# Fitting an antibody to an archaeal nucleoside 2-deoxyribosyltransferase

The starting design is an antibody Fv set against a largely helical patch of an archaeal nucleoside 2-deoxyribosyltransferase. All structures here are computer models, and the effects on binding are predicted from their interfaces, not measured.

Target: MKKVFIGQAVTGQDIESLKKEMERVYSALSQAGYKPYSTLEEEGRNKFQKAGDWIRHAFETIDKHDIFLAIVRTEHRSEGMLMEIGYVLSKKKKLVLAINKNVKNSYLADVADEVIEWETLDELESKLEKLKI

Starting design: VH: EVQLQESGPSLVKPSQTLSLTCSVTGDSVSSDQWSWIRKFPGNKLEYMGYISESGSTYYHPSLKSRISITRDTSKNQYYLQLNSVTTEDTATYYCASYFLFVWGAGTTVTVSS VL: DIVLTQSPATLSVTPGDSVSLSCRASQSKSNNFHWYQQKSHESPRLLIKYAYMLNSGIPSRFSGSGSGTDFTLSINSVETEDFGMYFCQQRYGRRVTFGGGTKLEIK

Folding the sequences together gives this model.
């Protein structure tokens, strides 16, 4: 059973909309036989005093997972997600990139082990349901 | 925060149509997918179907000939219609979000002469 | 078609006991599996989503485990408010199936 840690931009996002979207992502990956997780599930349970403590906690969580799935929706660069991807690359952990087709100026596709392009949430969900890694 | 509330008759005669309303607050009925579930006497739960964001529907095969799920975006409501009911349709009916993480309070419907 | 078999049908315990409730799928190896509590005259309450994720607001004495066809809900040190019905639920594609339930009652 392969465990998938999901990284994404959170700062500046509508958190309730993001949580709704993530339920569809979790459902799709779970149906494909994976065990998905993201730190969004820890909101309200872990109250770190410093932002750096969150990123270090994310690294520890990533260590317990087999795959890192990065979801990129816009051109906006998330410091947290980029640090997580750097960590994943340094640990030679599998990196899957799910990137919106409208994102043009990103080199992340060049470093990912697998790239999933999508335009709509329905398309992303359908591709994740069929994900074989 | 999303809240769901069922409304409709508590008693329906056999061969009639059961019609229930789910009122949605805290979200737009058109921005999500919405389900109907029922619980029979004896605590058996049955998933009845859903209506998607686009208005497309899915129905449990055993109900497909009798069930209709629709919505009205101007009232922020969605509906269950179950035709040709029998006493075996006596149950507590729930509306719920698609993933079943949010449920209404439920409404008990008795099908009796 | 998927059948979810919950066992035991009834579990009688004393507050403070720790218990495990079982749900077995006839097929499917998806982790799209959820646990609900339903008390008398209430709607179902989500406890565990996707087999192991504790839902927001649920006490940490509840936990979920398992994968494939065998899933377990565990309650560490049962409290008096925990008595009631427990249901498992699986989604596979558009199909949603519920288990028959386990009644947790006071001994």
């Amino acid at each position: 059973m392969k465990k998938v840690f999901i990284g994404q931009a959170v700062t500046g996002q509508d958190i309730e909309s993001l949580k709704k979207e993530m339920e569809r992502v979790y459902s799709a990956l779970s149906q494909a036989g994976y065990k998905p997780y993201s730190t969004l599930e820890e909101e309200g349970r872990n109250k770190f005093q410093k932002a750096g403590d969150w990123i270090r906690h994310a690294f520890e969580t990533i260590d317990k997972h087999d795959i890192f799935l990065a979801i990129v929706r816009t051109e906006h660069r998330s410091e947290g997600m980029l640090m997580e991807i750097g960590y994943v690359l340094s640990k030679k952990k599998k990196l899957v990139l799910a990137i919106n087709k409208n994102v043009k100026n990103s080199y992340l596709a060049d470093v990912a082990d697998e790239v999933i392009e999508w335009e709509t949430l329905d398309e992303l969900e359908s591709k994740l349901e069929k994900l074989k890694i | 925060e999303v809240q769901l509330q069922e409304s409709g008759p508590s008693l329906v005669k056999p061969s009639q149509t059961l019609s229930l309303t789910c009122s949605v607050t805290g979200d737009s009925v058109s921005s999500d997918q919405w389900s109907w579930i029922r619980k029979f006497p004896g605590n058996k739960l049955e998933y009845m179907g859903y209506i998607s964001e686009s208005g497309s529907t899915y129905y449990h095969p055993s109900l497909k000939s009798r069930i209709s799920i629709t919505r009205d975006t101007s009232k922020n409501q969605y509906y269950l219609q179950l035709n040709s009911v029998t006493t075996e349709d006596t149950a507590t009916y729930y509306c719920a979000s698609y993933f079943l993480f949010v449920w209404g309070a439920g409404t008990t419907v008795t099908v009796s002469s | 078609d998927i059948v979810l078999t919950q066992s035991p049908a009834t579990l009688s315990v004393t507050p403070g006991d720790s218990v495990s409730l079982s749900c077995r799928a006839s097929q499917s190896k998806s982790n799209n599996f959820h646990w609900y509590q339903q008390k008398s005259h209430e709607s179902p309450r989500l406890l565990i989503k996707y087999a192991y994720m504790l839902n927001s607001g649920i006490p940490s004495r509840f936990s979920g485990s398992g994968s494939g066809t065998d899933f377990t809900l565990s309650i560490n040190s049962v409290e008096t408010e925990d008595f009631g019905m427990y249901f498992c639920q699986q989604r596979y594609g558009r199909r949603v199936t519920f288990g028959g339930g386990t009644k947790l009652e006071i001994k």

Antibody residues carry H: for heavy or L: for light and are numbered sequentially along each chain. Unprefixed residues belong to the target.

H:Asp27 and H:Asp32 form salt bridges with Lys20, and H:Glu53 with Arg24, while CDR-H3 rests on the same helix. CDR-L2 stretches from that helix across a neighbouring strand to Arg45, with framework L:Lys49 pairing with Glu23 and Glu41. CDR-L1 and CDR-L3 meet the helix around Ser30 and Gln31.

Each variant is compared with its parent, the best design so far.

## 1. What does H:p.Ser31Ile/L:p.Tyr50Trp/L:p.Tyr92Glu do?

H:Ser31 in CDR-H1 grazes Lys20. L:Tyr50 in CDR-L2 hydrogen-bonds to the side chain and backbone of Glu23 and lies against Tyr26 and Ser27. L:Tyr92 in CDR-L3 rests on Gln31.

Predicted affinity falls sharply, and no reliable binding arrangement emerges. Tryptophan may crowd the helix, or glutamate may poorly replace a packing ring.

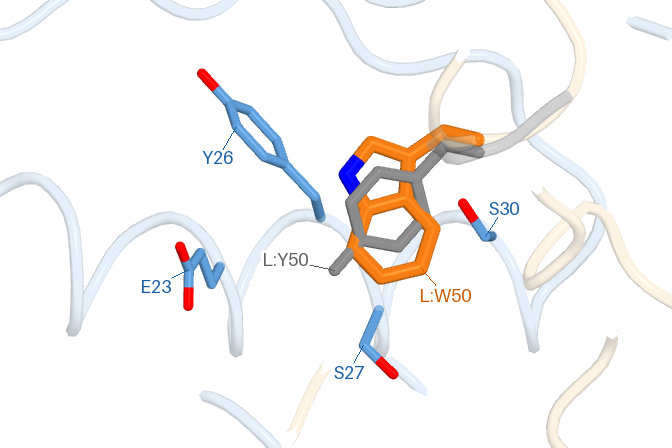
L:p.Tyr50Trp beside Glu23, Tyr26, Ser27 and Ser30, with the old side chain gray, the new one orange and target residues blue. Each close-up shows one of several predicted models, with close polar atoms joined by dashes; a bond that most other predictions lack is treated as absent in the text.

## 2. How does H:p.Phe99Trp/L:p.Arg94Gly fare?

H:Phe99 in CDR-H3 sits against Glu23, Arg24 and Ser27. L:Arg94 in CDR-L3 has no consistent target contact.

The modelled interaction gets much weaker, leaving the antibody's placement uncertain. The larger ring may not fit, though glycine could also loosen CDR-L3.

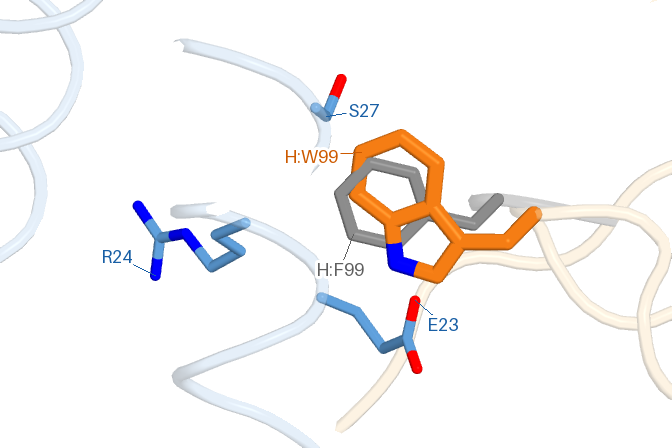
H:p.Phe99Trp with Glu23, Arg24 and Ser27.

## 3. What follows from H:p.Phe99Leu/H:p.Phe101Tyr/L:p.Gly93Ser?

H:Phe99 and its CDR-H3 neighbour H:Phe101 both touch Glu23. In CDR-L3, L:Gly93 hydrogen-bonds to Gln31 through its backbone.

The variant scores far below the parent in predicted binding, with no dependable pose. Leucine is hydrophobic but lacks a flat ring, so it may cover the helix less well; the other mutations could also contribute.

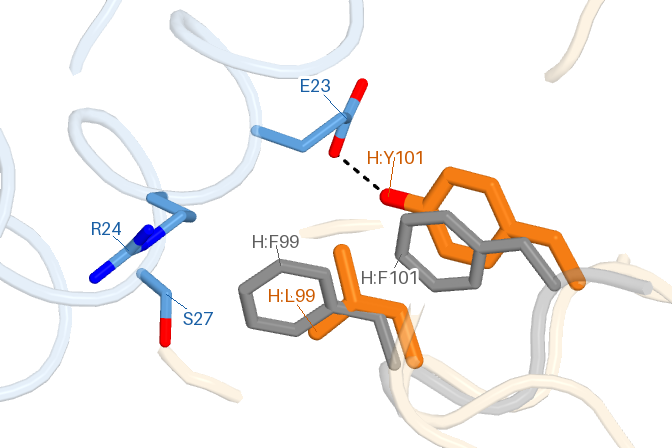
H:p.Phe99Leu/H:p.Phe101Tyr near Glu23, Arg24 and Ser27.

## 4. What happens with L:p.Ser30Arg/L:p.Tyr52Arg/L:p.Leu54Arg?

L:Ser30 in CDR-L1 brushes Ser30 and Gln31. In CDR-L2, L:Tyr52 lies on Lys35 and hydrogen-bonds to the Pro36 backbone, while L:Leu54 touches Arg45.

Predicted binding is greatly reduced, and the complex cannot be placed with confidence. Arginines facing Lys35 and Arg45 plausibly bring repulsion where uncharged side chains had packed.

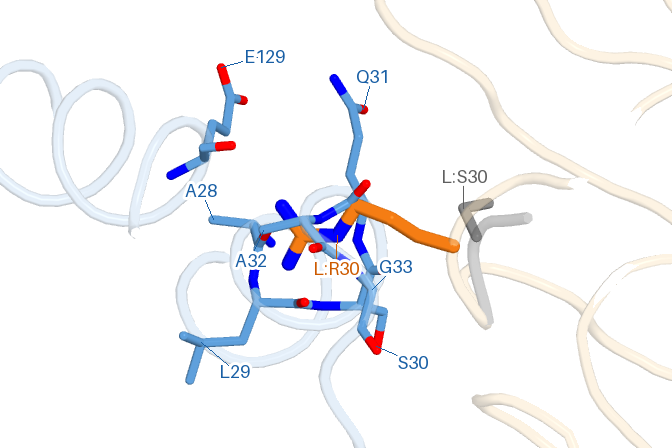
L:p.Ser30Arg laid onto the parent's pose, near Ser30, Gln31 and Glu129.

## 5. What is the effect of H:p.Phe99Leu/H:p.Phe101Tyr/L:p.Asn31Gln?

The CDR-H3 phenylalanines again lie against the helix at Glu23. L:Asn31 in CDR-L1 touches Met1, shares a backbone hydrogen bond with Ser30 and bonds to the Tyr34 backbone.

Predicted affinity falls a long way, without a trustworthy pose. The heavy-chain pair shared with variant 3 is a suspect, although the longer glutamine may also fit poorly.

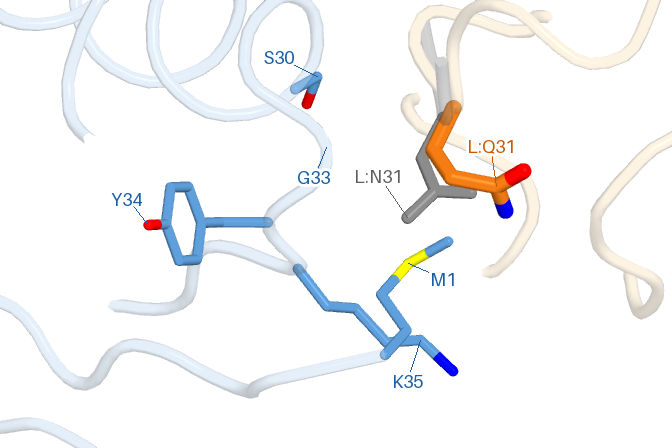
L:p.Asn31Gln beside Met1, Ser30, Gly33, Tyr34 and Lys35.

## 6. Where does L:p.Tyr52Ser/L:p.Tyr92Phe lead?

L:Tyr52 covers Lys35 and bonds to Pro36, while L:Tyr92 leans on Gln31.

The modelled interaction is far weaker, and its geometry stays unresolved. Serine probably cannot reach across the strand as tyrosine does, but the hydroxyl removed at L:92 might matter too.

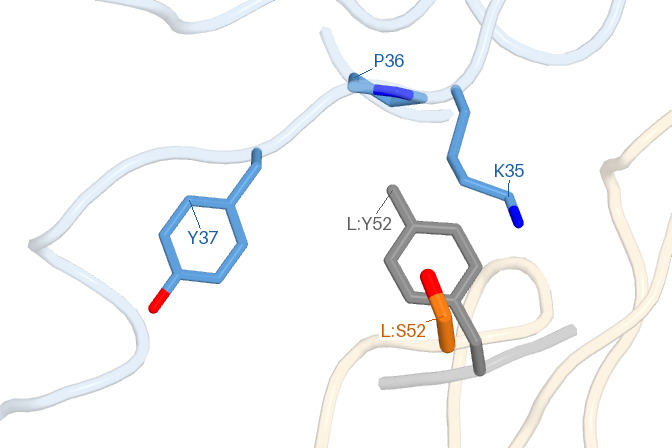
L:p.Tyr52Ser facing Lys35, Pro36 and Tyr37.

## 7. How does H:p.Phe99Leu/L:p.Asn31Asp compare?

H:Phe99 contacts Glu23, Arg24 and Ser27; L:Asn31 contacts Met1, Ser30 and Tyr34.

Predicted binding is strongly reduced, again with no settled pose. Leucine at H:99 recurs among these losses but never appears alone. Aspartate also lacks the amide that could donate a hydrogen bond to Tyr34's backbone.

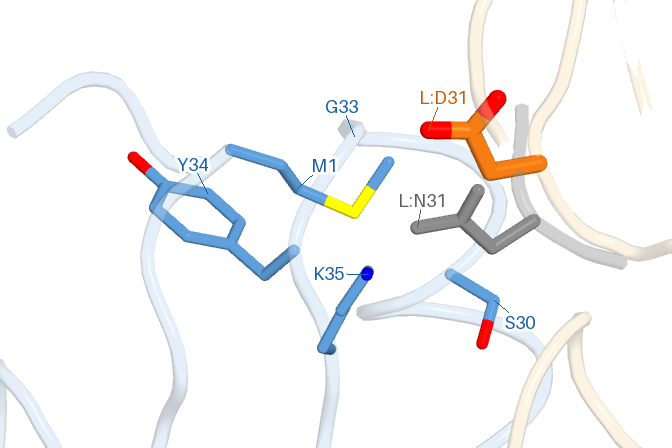
L:p.Asn31Asp among Met1, Ser30, Gly33, Tyr34 and Lys35.

## 8. What comes of H:p.Asp27Val/L:p.Tyr50Ile/L:p.Tyr92Asp?

H:Asp27 in CDR-H1 pairs with Lys20, L:Tyr50 engages Glu23, Tyr26 and Ser27, and L:Tyr92 touches Gln31.

This variant scores far below the parent for predicted affinity and finds no convincing position. Removing a salt-bridging charge and two aromatic rings together probably costs too much.

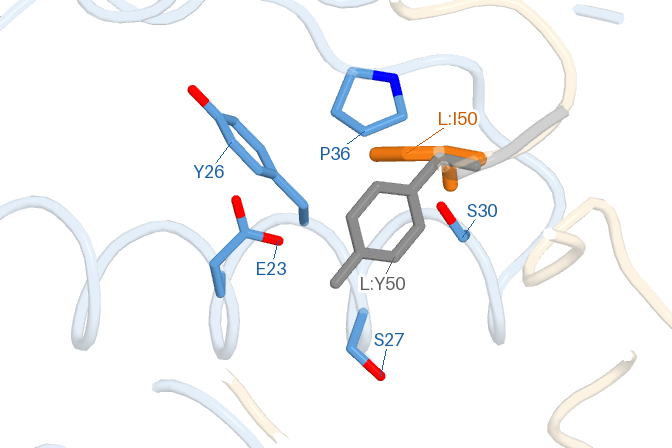
L:p.Tyr50Ile with Glu23, Tyr26, Ser27, Ser30 and Pro36.

## 9. What does L:p.Tyr50Phe/L:p.Leu54Phe/L:p.Gly93Asp do?

L:Tyr50 hydrogen-bonds to Glu23 and rests on Tyr26 and Ser27. L:Leu54 touches Arg45, and the L:Gly93 backbone bonds to Gln31.

Predicted affinity rises, and this variant becomes the parent. L:Phe50 packs against Glu23, Tyr26 and Ser27 without the hydrogen bonds, suggesting that the ring matters more than the hydroxyl. L:Phe54 lies on Arg45, where an aromatic face may suit the flat, charged guanidinium group. L:Asp93 keeps the backbone bond, while L:Asn31 loses its bond to Tyr34. No single mutation can be credited.

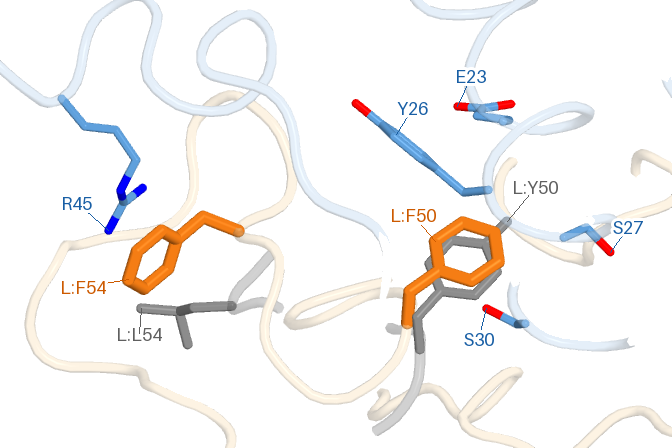
L:p.Tyr50Phe/L:p.Leu54Phe alongside Glu23, Tyr26, Ser27, Ser30 and Arg45.

## 10. How does H:p.Glu53Ile/L:p.Phe54Tyr/L:p.Ser56Lys fare?

H:Glu53 in CDR-H2 pairs with Arg24 but sits near the like-charged Asp122. L:Phe54 rests on Arg45, and L:Ser56 in CDR-L2 makes no lasting contact.

The modelled interaction gets weaker. L:Tyr54 still meets Arg45, and L:Asn31 gains a backbone bond with Ser30, but neither H:Ile53 nor L:Lys56 engages the target. Losing the salt bridge probably outweighs any relief from Asp122.

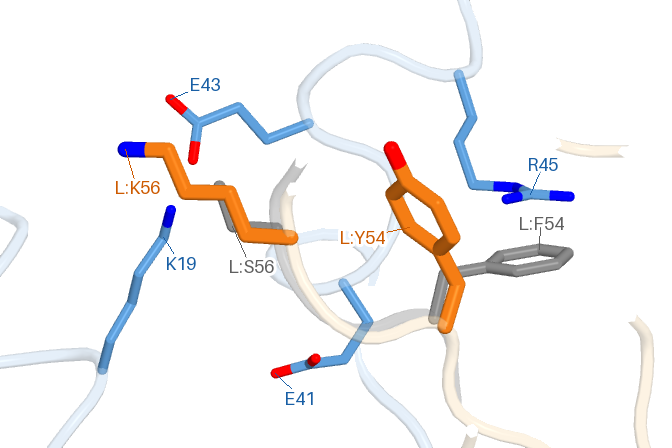
L:p.Phe54Tyr/L:p.Ser56Lys near Lys19, Glu41, Glu43 and Arg45.

## 11. What happens with L:p.Phe50Met/L:p.Tyr52Asn?

L:Phe50 lies on Glu23, Tyr26 and Ser27. L:Tyr52 touches Lys35 and Tyr37 and bonds to the Pro36 backbone.

Predicted binding is heavily reduced, and no reliable pose remains. Flexible methionine and short asparagine probably cannot reproduce the broad surfaces of these rings.

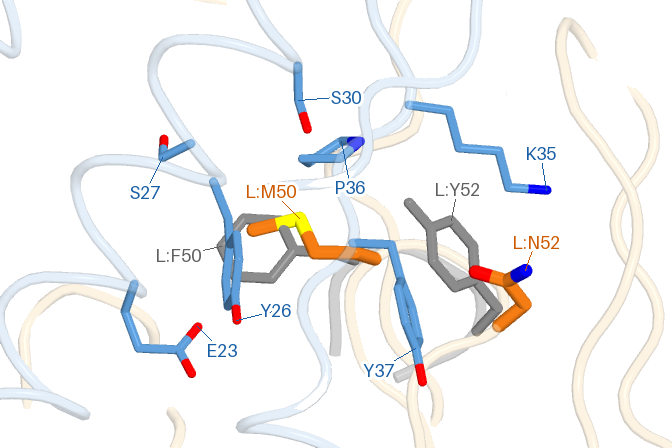
L:p.Phe50Met/L:p.Tyr52Asn with Glu23, Tyr26, Ser27, Lys35, Pro36 and Tyr37.

## 12. What follows from H:p.Glu53Ile/L:p.Tyr92Leu?

H:Glu53 supplies the salt bridge to Arg24, and L:Tyr92 rests against Gln31.

Predicted affinity falls steeply. Neither new side chain holds a target contact. L:Phe50 slips off Glu23, and L:Asp93 bonds to Gln31 through its side chain instead of its backbone. The drop exceeds that of variant 10, which shares H:Ile53, hinting that L:Tyr92 matters in its own right.

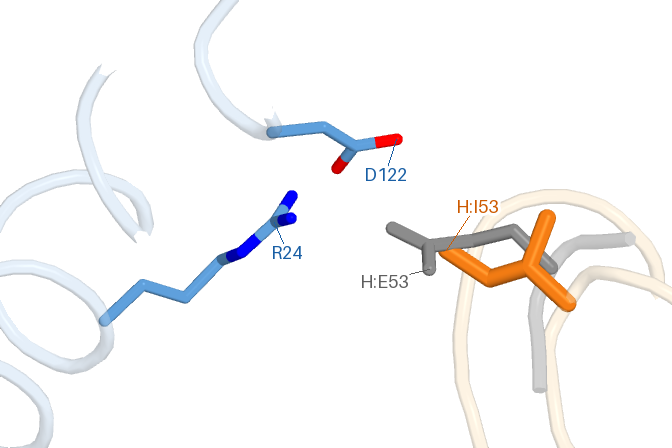
H:p.Glu53Ile beside Arg24 and Asp122.

## 13. What is the effect of L:p.Ala51Met/L:p.Arg95Pro?

Neither L:Ala51 in CDR-L2 nor L:Arg95 in CDR-L3 touches the target consistently.

Predicted binding is improved, and both mutations pass into the new parent. The new residues also lack steady contacts, so direct interactions do not explain the gain. Gln31 now hydrogen-bonds with L:Ser30 and the L:Tyr92 backbone instead of the L:Asp93 backbone, and L:Phe50 leaves Glu23. Proline may stiffen CDR-L3, or methionine may adjust packing within the antibody.

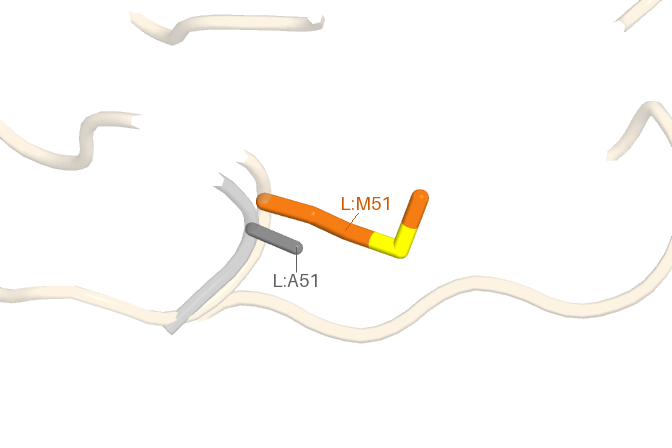
L:p.Ala51Met, with no target residue near enough to draw.

## 14. How does L:p.Tyr52Trp/L:p.Ser56Gly compare?

L:Tyr52 lies on Lys35 and bonds to the Pro36 backbone, while L:Ser56 has no regular target partner.

The variant scores below the parent in predicted binding. L:Trp52 keeps Lys35 but loses the Pro36 bond. Framework L:Ile58 loses a backbone bond to Arg45, although L:Asn31 regains its bond to Tyr34. Tyrosine's hydroxyl may be valuable here, and glycine may also loosen the loop.

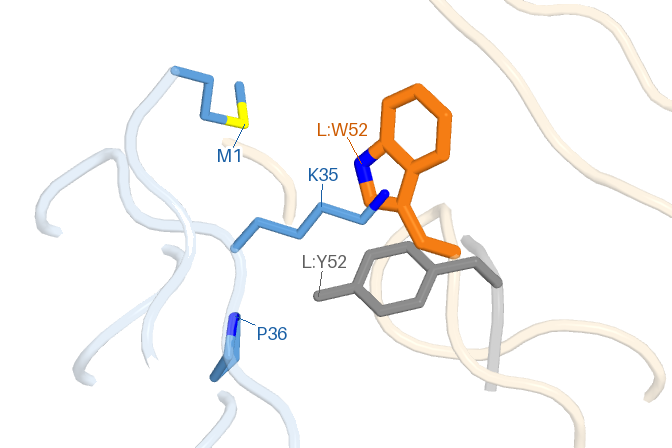
L:p.Tyr52Trp near Met1, Lys35 and Pro36.

## 15. What comes of L:p.Ser30Pro/L:p.Phe50Trp/L:p.Asn55Pro?

L:Ser30 touches Ser30 and bonds to Gln31, and L:Phe50 lies on Tyr26 and Ser27. L:Asn55 in CDR-L2 has no stable contact in this parent.

The modelled interaction gets much weaker. L:Trp50 keeps its packing, reaches Ser30 and bonds to Glu23. L:Lys49 also gains a salt bridge to Glu23, and H:Ser31 a backbone bond to Lys20. However, L:Pro30 trades its predecessor's partners for Met1, L:Pro55 stays unengaged, and the bonds from L:Asn32 to Ser27 and L:Ile58 to Arg45 disappear. The prolines or the larger ring may distort the loops enough to outweigh the added contacts.

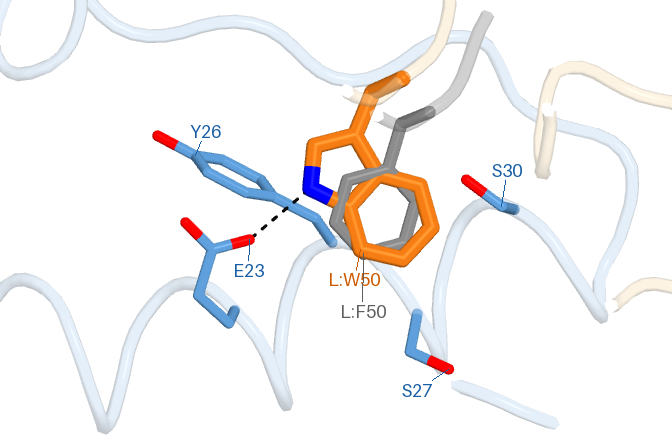
L:p.Phe50Trp against Glu23, Tyr26, Ser27 and Ser30.

## Which design comes out best?

Variant 13 does, carrying L:p.Tyr50Phe/L:p.Ala51Met/L:p.Leu54Phe/L:p.Gly93Asp/L:p.Arg95Pro. Its predicted binding is far better than the starting design's, and its interface is modelled with moderate confidence.

Final design: VH: EVQLQESGPSLVKPSQTLSLTCSVTGDSVSSDQWSWIRKFPGNKLEYMGYISESGSTYYHPSLKSRISITRDTSKNQYYLQLNSVTTEDTATYYCASYFLFVWGAGTTVTVSS VL: DIVLTQSPATLSVTPGDSVSLSCRASQSKSNNFHWYQQKSHESPRLLIKFMYMFNSGIPSRFSGSGSGTDFTLSINSVETEDFGMYFCQQRYDRPVTFGGGTKLEIK

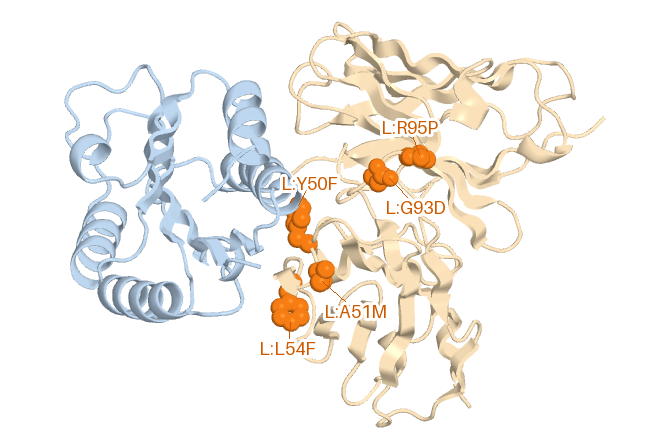
The whole final complex, with the target pale blue, the binder pale orange and side chains that differ from the start as orange spheres.

## What does this target want from a binder?

The predictions favor acidic side chains at H:27, H:32 and H:53 opposite Lys20 and Arg24, with L:Lys49 opposite Glu41. They favor phenylalanine at H:99, H:101 and L:50 along the helix and at L:54 on Arg45, and tyrosine at L:52 on the strand and at L:92 beside Gln31. Small polar residues at L:30 to L:32 and L:Met53, packed against Tyr26 and Pro36, complete the fit. L:Asp93, L:Met51 and L:Pro95 accompany the predicted gains, perhaps by shaping loops.

The predictions disfavor swapping the central rings for tryptophan or non-aromatic side chains, removing the salt-bridging acids, and placing arginine opposite Lys35 or Arg45. Since every variant combines mutations, each single-position preference remains an inference.